Editing an antibody Fv against a bacterial Rho RNA-BD domain-containing protein

The starting design is an antibody Fv modelled against several strands and adjoining loops of a bacterial Rho RNA-BD domain-containing protein. The target sequence may be one domain of that protein, and numbering is sequential along each chain.

Target: MTAITPDMPTMQLLKIANDNHVGAIQLSEQDRAFLITILKEKAQDELEYGEEVEFEKVRLVRRVTGAVSIFFEKDEPPKPAKKKAAAEG

Starting design: VH: QVQLQESGPGLVKPSETLSLTCTVSGGSISVYGWSWIRQPPGKGLEWIGYILYNGNIKYNPSLKSRVTISVDTAKNQFSLNLNSVTAADTAVYYCARVDVDESESGNDTLHLDVWGQGTPVTVSS VL: DIVMTQSPLSLPVTPGEPASMSCRSSQSVLNSDGKNLLDWYLQKPGQSPQLLIYLASNRLSGVSDRFSGSGSGTNFTLKISRVEAEDVGVYYCMQTRQLPFTFGPGTKVDIK

Structure prediction before any mutation:
Amino acid sequence: MTAITPDMPTMQLLKIANDNHVGAIQLSEQDRAFLITILKEKAQDELEYGEEVEFEKVRLVRRVTGAVSIFFEKDEPPKPAKKKAAAEG
Amino acid sequence: QVQLQESGPGLVKPSETLSLTCTVSGGSISVYGWSWIRQPPGKGLEWIGYILYNGNIKYNPSLKSRVTISVDTAKNQFSLNLNSVTAADTAVYYCARVDVDESESGNDTLHLDVWGQGTPVTVSS
Amino acid sequence: DIVMTQSPLSLPVTPGEPASMSCRSSQSVLNSDGKNLLDWYLQKPGQSPQLLIYLASNRLSGVSDRFSGSGSGTNFTLKISRVEAEDVGVYYCMQTRQLPFTFGPGTKVDIK
């Protein structure tokens, strides 16, 4: 069910990453690491600086330096708020 | 395209609190850092502080006892509070986006890549 | 604090000619990974600062190739190969090697 190949469309790979993140599928540590590597490489080729691409709880951002950051959002109805105490600190 | 806009009072009395808000439009607040910088009239730039997406907050030690930076992700805004102001706090205040390049070695780089237009603040009785 | 200095503070220029300015830091801004944590900003008259050069020598997307940054450690140079009227403004260097982040006093480039 979870074949991961470099030639898959970026949005399809983002969906796999999202489904793993929310627990809809379970990837091995090796497959997850491979998926993240492919996503960053594809986004580096496809995105210009400051552009983003997302699927649900997963987002890729092209940085000013050309690097790509990947972000995993927690579920919407989570208990604690973001770290407000650190923001004021 | 991402735009930042400062808002708040242009005139603040000595000893009161300066409160400014930066509204972020055309982009996400959650994957960047956010910083305040000020420029006294006819002078250079002074970094005030930042808050990063991971909750890391840092302030210029020269202001640390008086300054608070906070984020409201629901409103796509971040704010500056500066307590007990004096005439020395008169400046144009800028908000800026911090682009963070995360390194596996922990040597992140930070760049102020998008700036608001600035809002002048005068501290006067 | 890392003290940043810039020279000259005022740089009158003639359009079409080259310009050069320097930035020095009181401590090295070279990181352990070989990056110089030194950025250049341009503040045009009546405008906010804008990022021009990051990590000493890299032009931000959209910045003219007339601009080039160089240097390492404590000594940095920004050059404009052929000055244009739109290049007028104050050029600030800023270090991000140590907190607090600090700016130089600026080099004001103006048409003679």
């Amino acid at each position: 069910m979870t074949a991961i190949t470099p030639d898959m469309p970026t949005m399809q790979l983002l969906k796999i990453a999202n489904d793993n993140h929310v627990g809809a599928i379970q990837l091995s540590e090796q497959d997850r690491a491979f998926l993240i590597t492919i996503l960053k490489e594809k986004a580096q080729d496809e995105l210009e600086y400051g552009e983003e691409v997302e699927f649900e709880k997963v987002r890729l951002v092209r940085r000013v330096t050309g690097a790509v950051s990947i972000f995993f959002e927690k579920d919407e109805p989570p208990k604690p708020a973001k770290k407000k105490a650190a923001a004021e600190g | 395209q991402v735009q930042l806009q400062e808002s708040g009072p242009g005139l603040v009395k000595p000893s009161e609190t300066l409160s400014l808000t930066c509204t972020v439009s055309g982009g996400s607040i959650s994957v960047y850092g956010w910083s305040w910088i000020r420029q006294p009239p006819g002078k250079g730039l002074e970094w005030i502080g930042y808050i990063l997406y991971n909750g890391n907050i840092k302030y210029n030690p020269s202001l640390k006892s008086r300054v608070t930076i906070s984020v409201d992700t629901a409103k796509n805004q971040f704010s500056l509070n500066l307590n007990s102001v004096t005439a020395a706090d008169t400046a144009v205040y800028y908000c800026a986006r911090v682009d963070v390049d995360e390194s596996e070695s922990g040597n992140d780089t930070l760049h102020l890549d998008v700036w608001g237009q600035g809002t002048p603040v005068t501290v006067s009785s | 604090d890392i003290v940043m200095t810039q020279s000259p503070l005022s740089l009158p220029v003639t359009p079409g000619e080259p310009a050069s300015m320097s930035c020095r830091s009181s401590q090295s801004v070279l990181n352990s990974d070989g990056k110089n944590l030194l950025d250049w900003y341009l503040q045009k008259p009546g405008q906010s600062p804008q990022l021009l050069i990051y990590l000493a020598s890299n032009r931000l997307s959209g910045v003219s190739d007339r601009f080039s940054g160089s240097g390492s450690g404590t000594n940095f140079t920004l050059k404009i190969s052929r000055v244009e009227a739109e290049d007028v403004g104050v050029y600030y260097c800023m270090q991000t090697r140590q907190l607090p982040f600090t700016f130089g006093p600026g080099t004001k480039v103006d048409i003679k």

VH supplies most of the interface. VH V31 rests against target R59, V61 and F71 and makes a backbone hydrogen bond to R63, while VH Y53 lies on target F71 and VH I57 on E88. In CDR-H3, VH D99 forms a salt bridge with target R63, VH V100, D101 and H111 line the target's R63 to T65 stretch, and VH D113 hydrogen bonds to target Y49. VL Y54 and L60 between them cover target Y49, V64 and T65.

All structures and effects here are computed by comparing predicted interfaces, and none is measured. Each step edits the incumbent, the best design so far.

1. Making VH S28N and VL L60Y within the binding region is predicted to favor binding. The CDR-L2 tyrosine keeps the leucine's packing on target Y49 and V64 and adds a hydrogen bond to Y49. The pose shifts, and VH R97 and VL S61 also engage target Y49. VH N28, like the serine, only grazes target E52 and R59, so the tyrosine looks the likelier contributor, though the pair cannot be separated. Both edits carry forward.

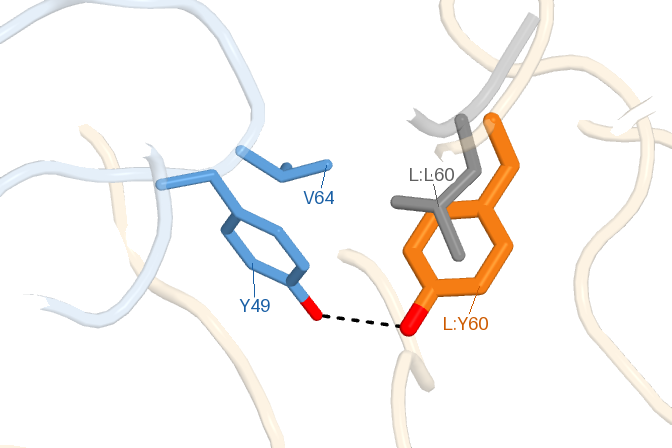
VL L60Y beside target Y49 and V64, with the old side chain gray, the new one orange and target residues blue. In every panel, a dashed line is a polar contact in that particular model; the discussion ignores those that don't recur across predictions.

2. Consider VH Y53N. Relative to the incumbent, predicted affinity is sharply lowered. This CDR-H2 tyrosine lies against F71 on a target strand, and without it the Fv cannot be placed reliably. Asparagine is shorter and more polar, so I infer that it cannot supply the broad surface that one aromatic ring offers another. The tyrosine stays.

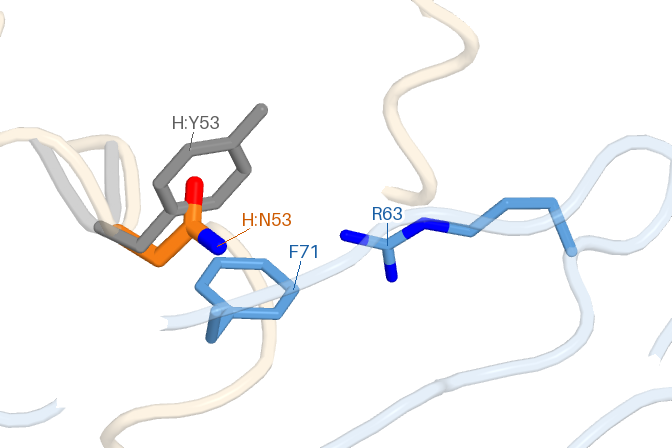
VH Y53N laid onto the earlier design's pose, with target R63 and F71.

3. The variant with VH V31N and D99E has a computed affinity far below the incumbent's. VH V31 packs against target V61 and F71, while VH D99 pairs with target R63 and hydrogen bonds to the V64 backbone. Glutamate keeps the charge, but its extra methylene could spoil that geometry. With no dependable pose for the variant, either edit could be responsible, and both are dropped.

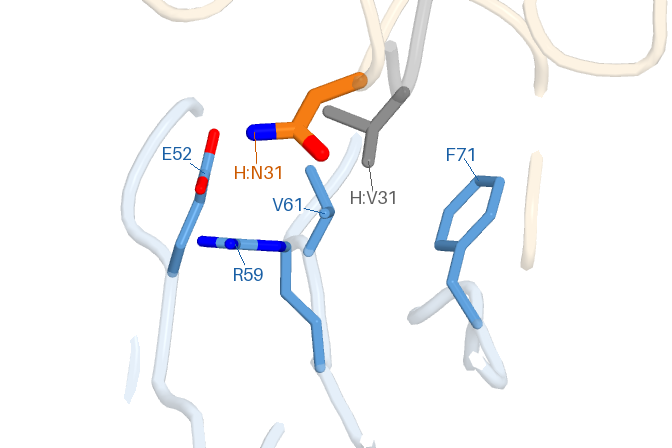
VH V31N overlaid on the earlier pose, among target E52, R59, V61 and F71.

4. With VL Y54N, the binder is expected to bind much less tightly. Although it is a framework residue, this tyrosine covers target V64 and T65 and hydrogen bonds to the V64 backbone. Asparagine can make hydrogen bonds too, but probably lacks both the reach and the surface to hold this loop. The modelled placement becomes uncertain, and the incumbent stands.

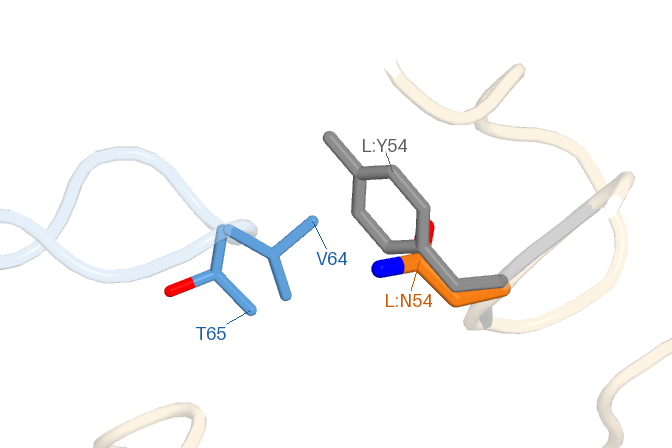
VL Y54N set on the earlier pose, next to target V64 and T65.

5. Together, VH D99G and V100Y in the CDR-H3 binding loop strongly disfavor predicted binding. Glycine gives up the salt bridge to target R63 and the hydrogen bond to V64. In a different pose, VH Y100 lies against target R63 and A67 and hydrogen bonds to T65, replacing the valine's backbone bond to R63. The new contacts apparently do not make up for the old arrangement, and neither edit is kept.

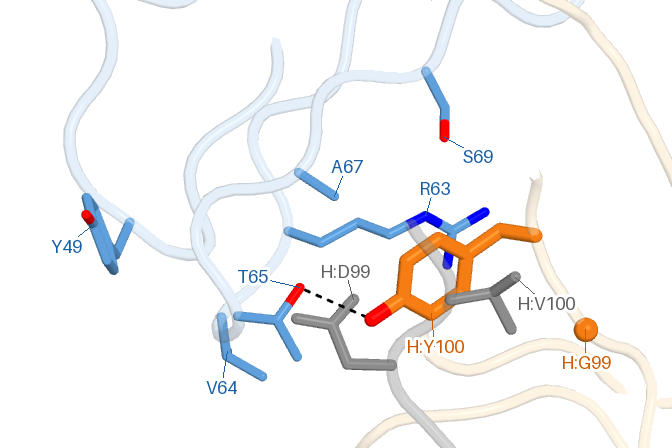
VH V100Y and D99G with target Y49, R63, V64, T65, A67 and S69.

6. Consider VH V31S. Modelled affinity is raised over the incumbent's. Serine keeps the contact with target V61 and the backbone bond to R63, lets go of F71, and gains hydrogen bonds to E52 and R59. As the pose adjusts, VH S30 adds a backbone hydrogen bond to target R59. A small hydroxyl side chain seems to suit this charged patch, which valine's side chain could only lean against. This becomes the incumbent.

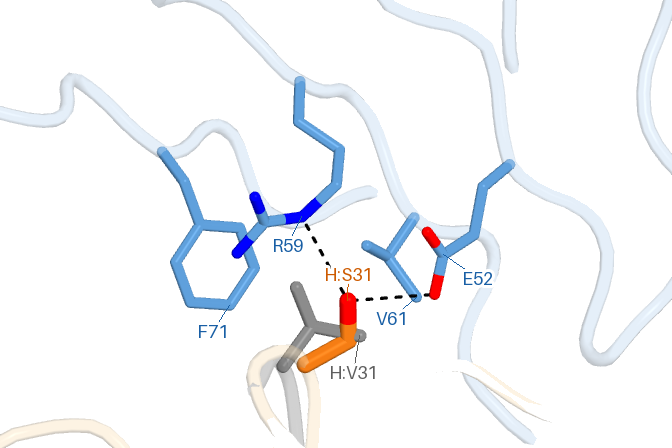
VH V31S with target E52, R59, V61 and F71, the old binder laid onto the new pose.

7. For the variant carrying VH K58F and VL Y54T, predicted affinity is greatly decreased. VH K58, in CDR-H2, has no persistent target contact, whereas VL Y54 holds target V64 and T65. No trustworthy pose emerges. A threonine too short to replace the ring would fit step 4, although the VH edit may carry its own cost. Both are discarded.

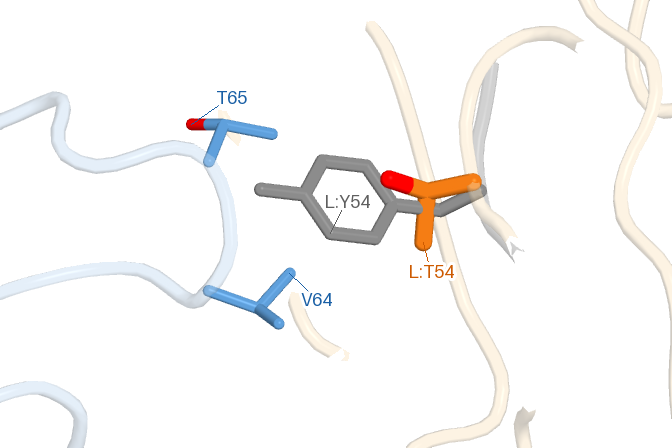
VL Y54T superimposed on the earlier pose, beside target V64 and T65.

8. With VH D99A and D101G, the binder is expected to bind far less tightly. The edits remove the carboxylate that pairs with target R63 and the side chain that hydrogen bonds to T65, and glycine may also loosen CDR-H3. Any of these could explain why the complex has no well-defined pose. The incumbent is unchanged.

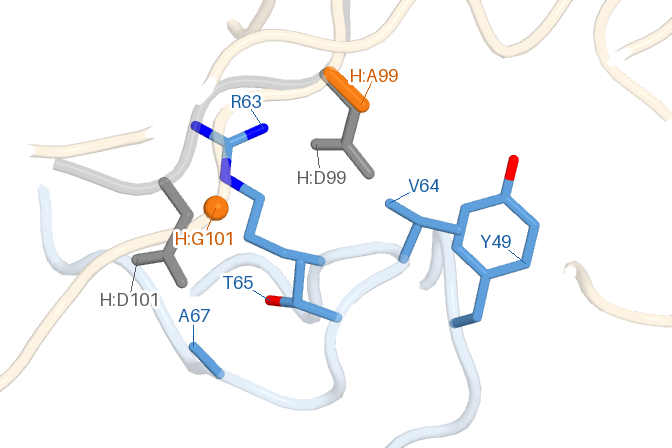
VH D99A and D101G on the earlier pose, with target Y49, R63, V64, T65 and A67.

9. Introducing VH T109P and H111V within the binding region is predicted to disfavor binding. Locally little changes: valine packs against target V64 as histidine did, and proline, like threonine, just brushes T65. The pose moves, however. VH D101 trades target T65 for A67 and S69, VH S30 loses its bond to R59, and VL S61 leaves Y49. The cost may therefore come indirectly from a reshaped CDR-H3. Neither edit is retained.

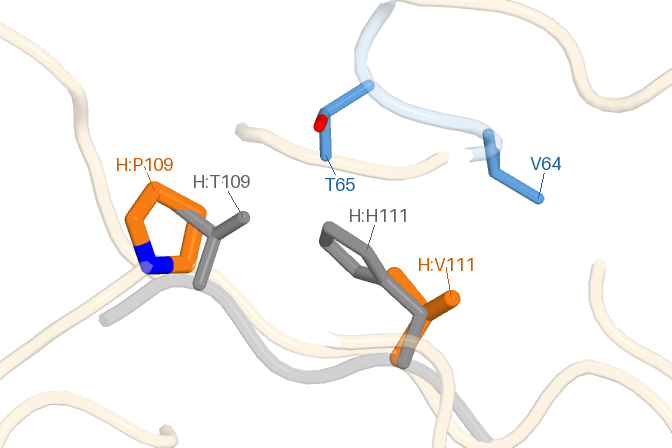
VH H111V and T109P near target V64 and T65, the old binder laid onto the new pose.

10. Consider VH D101T with VL L55Y. Relative to the incumbent, computed affinity is raised. Threonine preserves the hydrogen bond to target T65, so that bond evidently needs no charge. In CDR-L2, the tyrosine packs against the same T65, which the leucine hardly reached, and the pose shifts. Fuller coverage of this loop is a plausible explanation, but neither edit is tested alone. Both enter the incumbent.

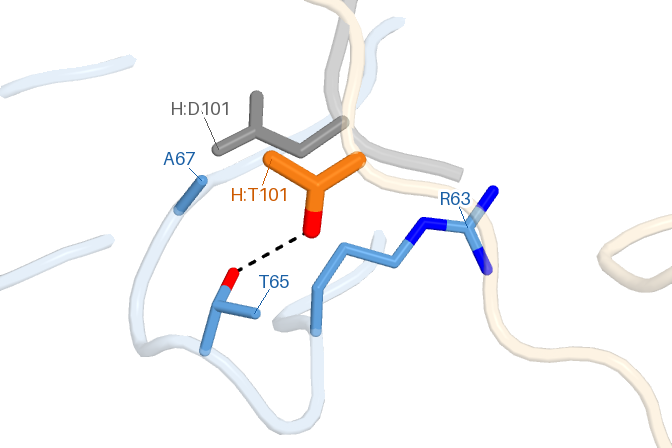
VH D101T with target R63, T65 and A67.

11. The variant with VH D99Y and N107D shows a large decrease in predicted affinity. A bulky neutral ring replaces the aspartate fitted against target R63 and V64. The new aspartate at VH 107, a position with no regular target contact, is unlikely to stand in for the lost salt bridge. The variant has no reliable placement and is set aside.

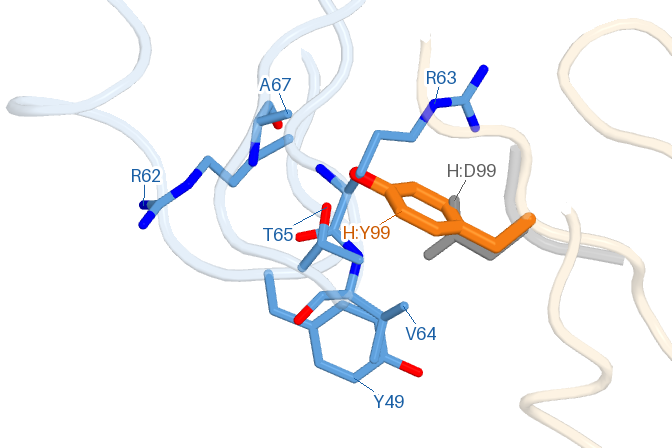
VH D99Y overlaid on the earlier pose, among target Y49, R62, R63, V64, T65 and A67.

12. With VH N28D and V100F, binding is expected to be much weaker. In the incumbent, VH N28 hydrogen bonds to target E52, so aspartate would bring like charges together. VH V100 bonds to target R63 through its backbone, which a larger side chain might displace. The pose is too uncertain to distinguish these explanations, and both edits are dropped.

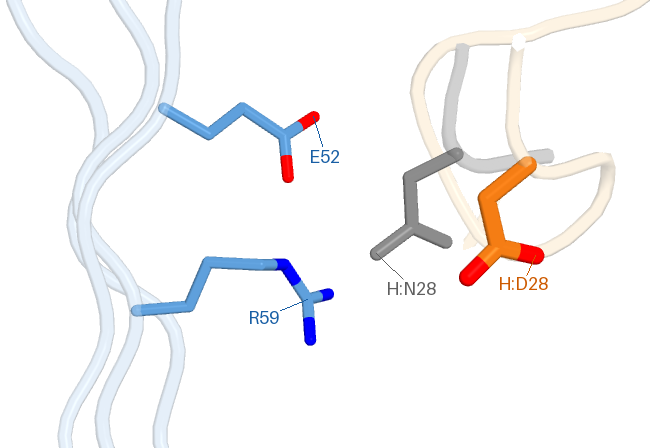
VH N28D set on the earlier pose, beside target E52 and R59.

13. The pair VH Y53N and R97D within the binding region heavily disfavors modelled binding. The first edit removes the ring on target F71, already costly alone in step 2. The second reverses the charge of a residue at the base of CDR-H3 that hydrogen bonds to target Y49. Its share of the loss is unknown, and no convincing pose results. The incumbent holds.

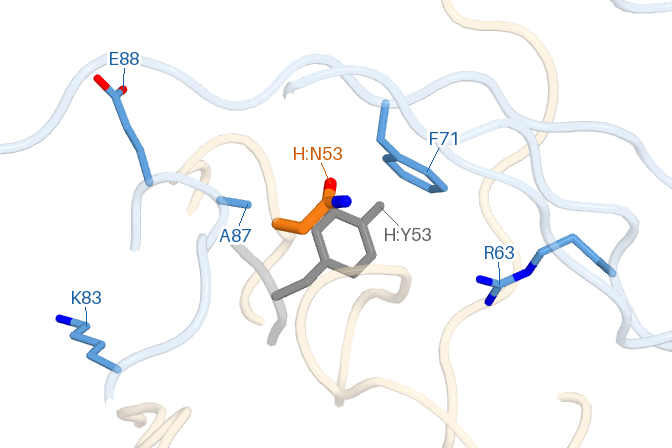
VH Y53N with target R63, F71, K83, A87 and E88.

14. Consider VL T96R. Predicted affinity is lowered a long way from the incumbent's. Neither threonine nor arginine makes a lasting target contact from this CDR-L3 position, so direct contacts do not explain the result. The pose does shift, perhaps because the long charged side chain disturbs neighboring binder loops. Threonine is retained.

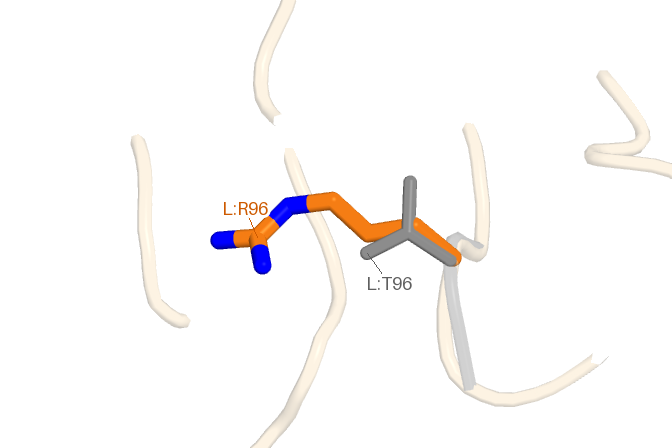
VL T96R, the old binder laid onto the new pose, with no target residue close enough to draw.

15. For the variant bearing VH E102S and D108T, computed affinity falls steeply. Both sit in CDR-H3, where E102 only skims target S69 and D108 has no consistent partner on the target. Those contacts cannot account for the loss, and the variant yields no clear pose. Removing two negative charges might alter loop shape or longer-range attraction. Neither edit carries forward.

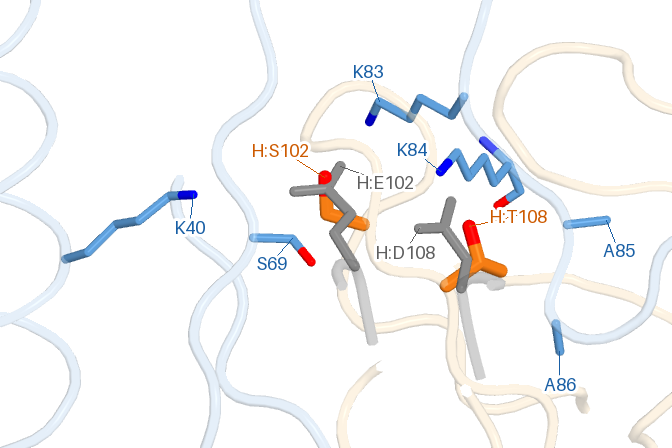
VH D108T and E102S on the earlier pose, with target K40, S69 and K83 to A86.

16. With VH D99Y and T109E, the binder is expected to hold the target far less tightly. Tyrosine again removes the charge that pairs with target R63, while the glutamate goes to a position that no longer contacts the target consistently. The placement is unreliable, and the parallel with step 11 suggests that an acid elsewhere in the loop cannot replace VH D99. Both edits are discarded.

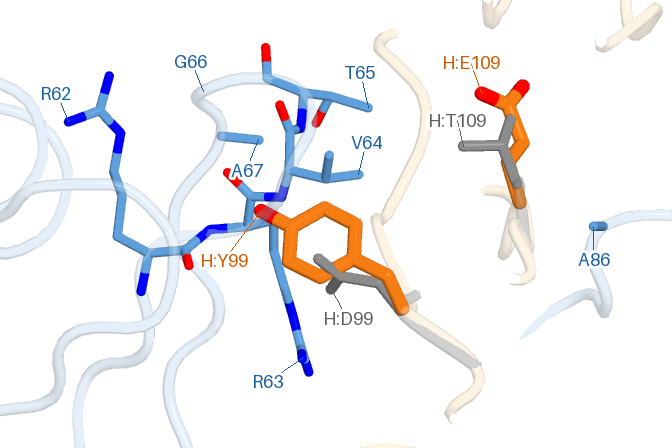
VH D99Y and T109E on the earlier pose, with target R62 to A67 and A86.

17. Combining VH S31R in CDR-H1 with N107M in CDR-H3 is predicted to disfavor binding strongly. The serine hydrogen bonds to target E52 and R59 and sits against V61. Arginine could in principle pair with E52, but probably crowds the site and repels R59. VH N107 has no stable target contact, yet its edit may contribute, and there is no firm pose to consult. The incumbent stays.

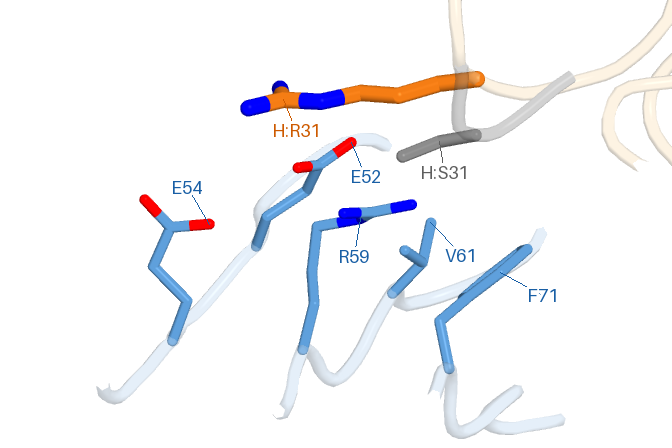
VH S31R overlaid on the earlier pose, among target E52, E54, R59, V61 and F71.

18. Consider VH T109L. Relative to the incumbent, modelled affinity is lowered. Neither side chain engages the target steadily, so the contacts offer no explanation. The pose shifts, as it did when this position changed in step 9, and threonine may help to set the conformation of CDR-H3. The edit is not kept.

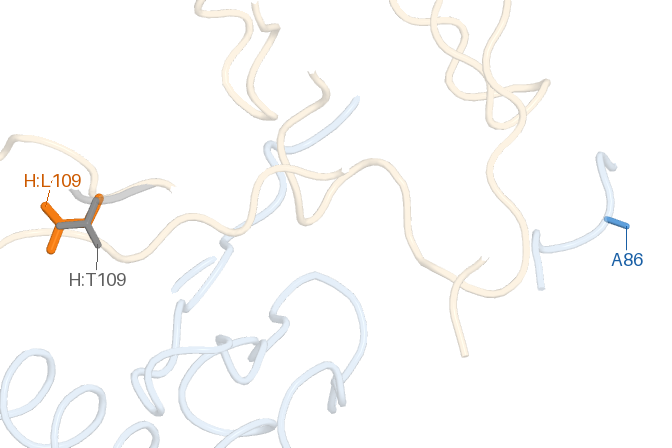
VH T109L with target A86.

The best design overall is the incumbent from step 10, carrying VH S28N, V31S and D101T with VL L55Y and L60Y. It is predicted to bind far better than the start, and its modelled interface is well defined.

Final design: VH: QVQLQESGPGLVKPSETLSLTCTVSGGNISSYGWSWIRQPPGKGLEWIGYILYNGNIKYNPSLKSRVTISVDTAKNQFSLNLNSVTAADTAVYYCARVDVTESESGNDTLHLDVWGQGTPVTVSS VL: DIVMTQSPLSLPVTPGEPASMSCRSSQSVLNSDGKNLLDWYLQKPGQSPQLLIYYASNRYSGVSDRFSGSGSGTNFTLKISRVEAEDVGVYYCMQTRQLPFTFGPGTKVDIK

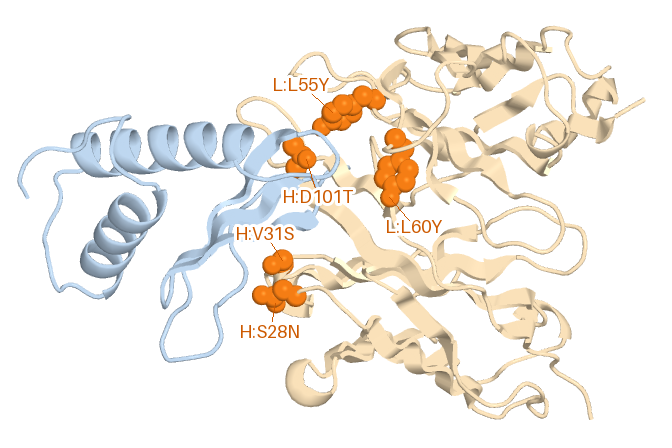
The whole final complex, with the target pale blue, the binder pale orange and side chains that differ from the start as orange spheres.

The predictions favor a binder that grips target R63 to T65 with both chains. In VH, that means aspartate at 99 for the salt bridge, an undisturbed backbone at V100, a small hydrogen-bonding residue such as threonine at 101, and H111 against target V64. Every variant lacking VH D99 fares far worse, though each carries a second edit. In VL, tyrosines at 54, 55 and 60 cover target V64, T65 and Y49, with VH R97 and D113 also bonding to Y49. On the target strands, the favored partners are an aromatic ring at VH 53 for F71 and a small hydroxyl at VH 31 for E52 and R59, with neutral VH N28 nearby.

The same predictions argue against shrinking VH Y53 or VL Y54, and, on the weaker evidence of paired edits, against bulk at VH 31 or 100 and an acid at VH 28. Positions with little target contact also deserve caution, since edits at VL T96 and VH T109 each reduce predicted affinity on their own.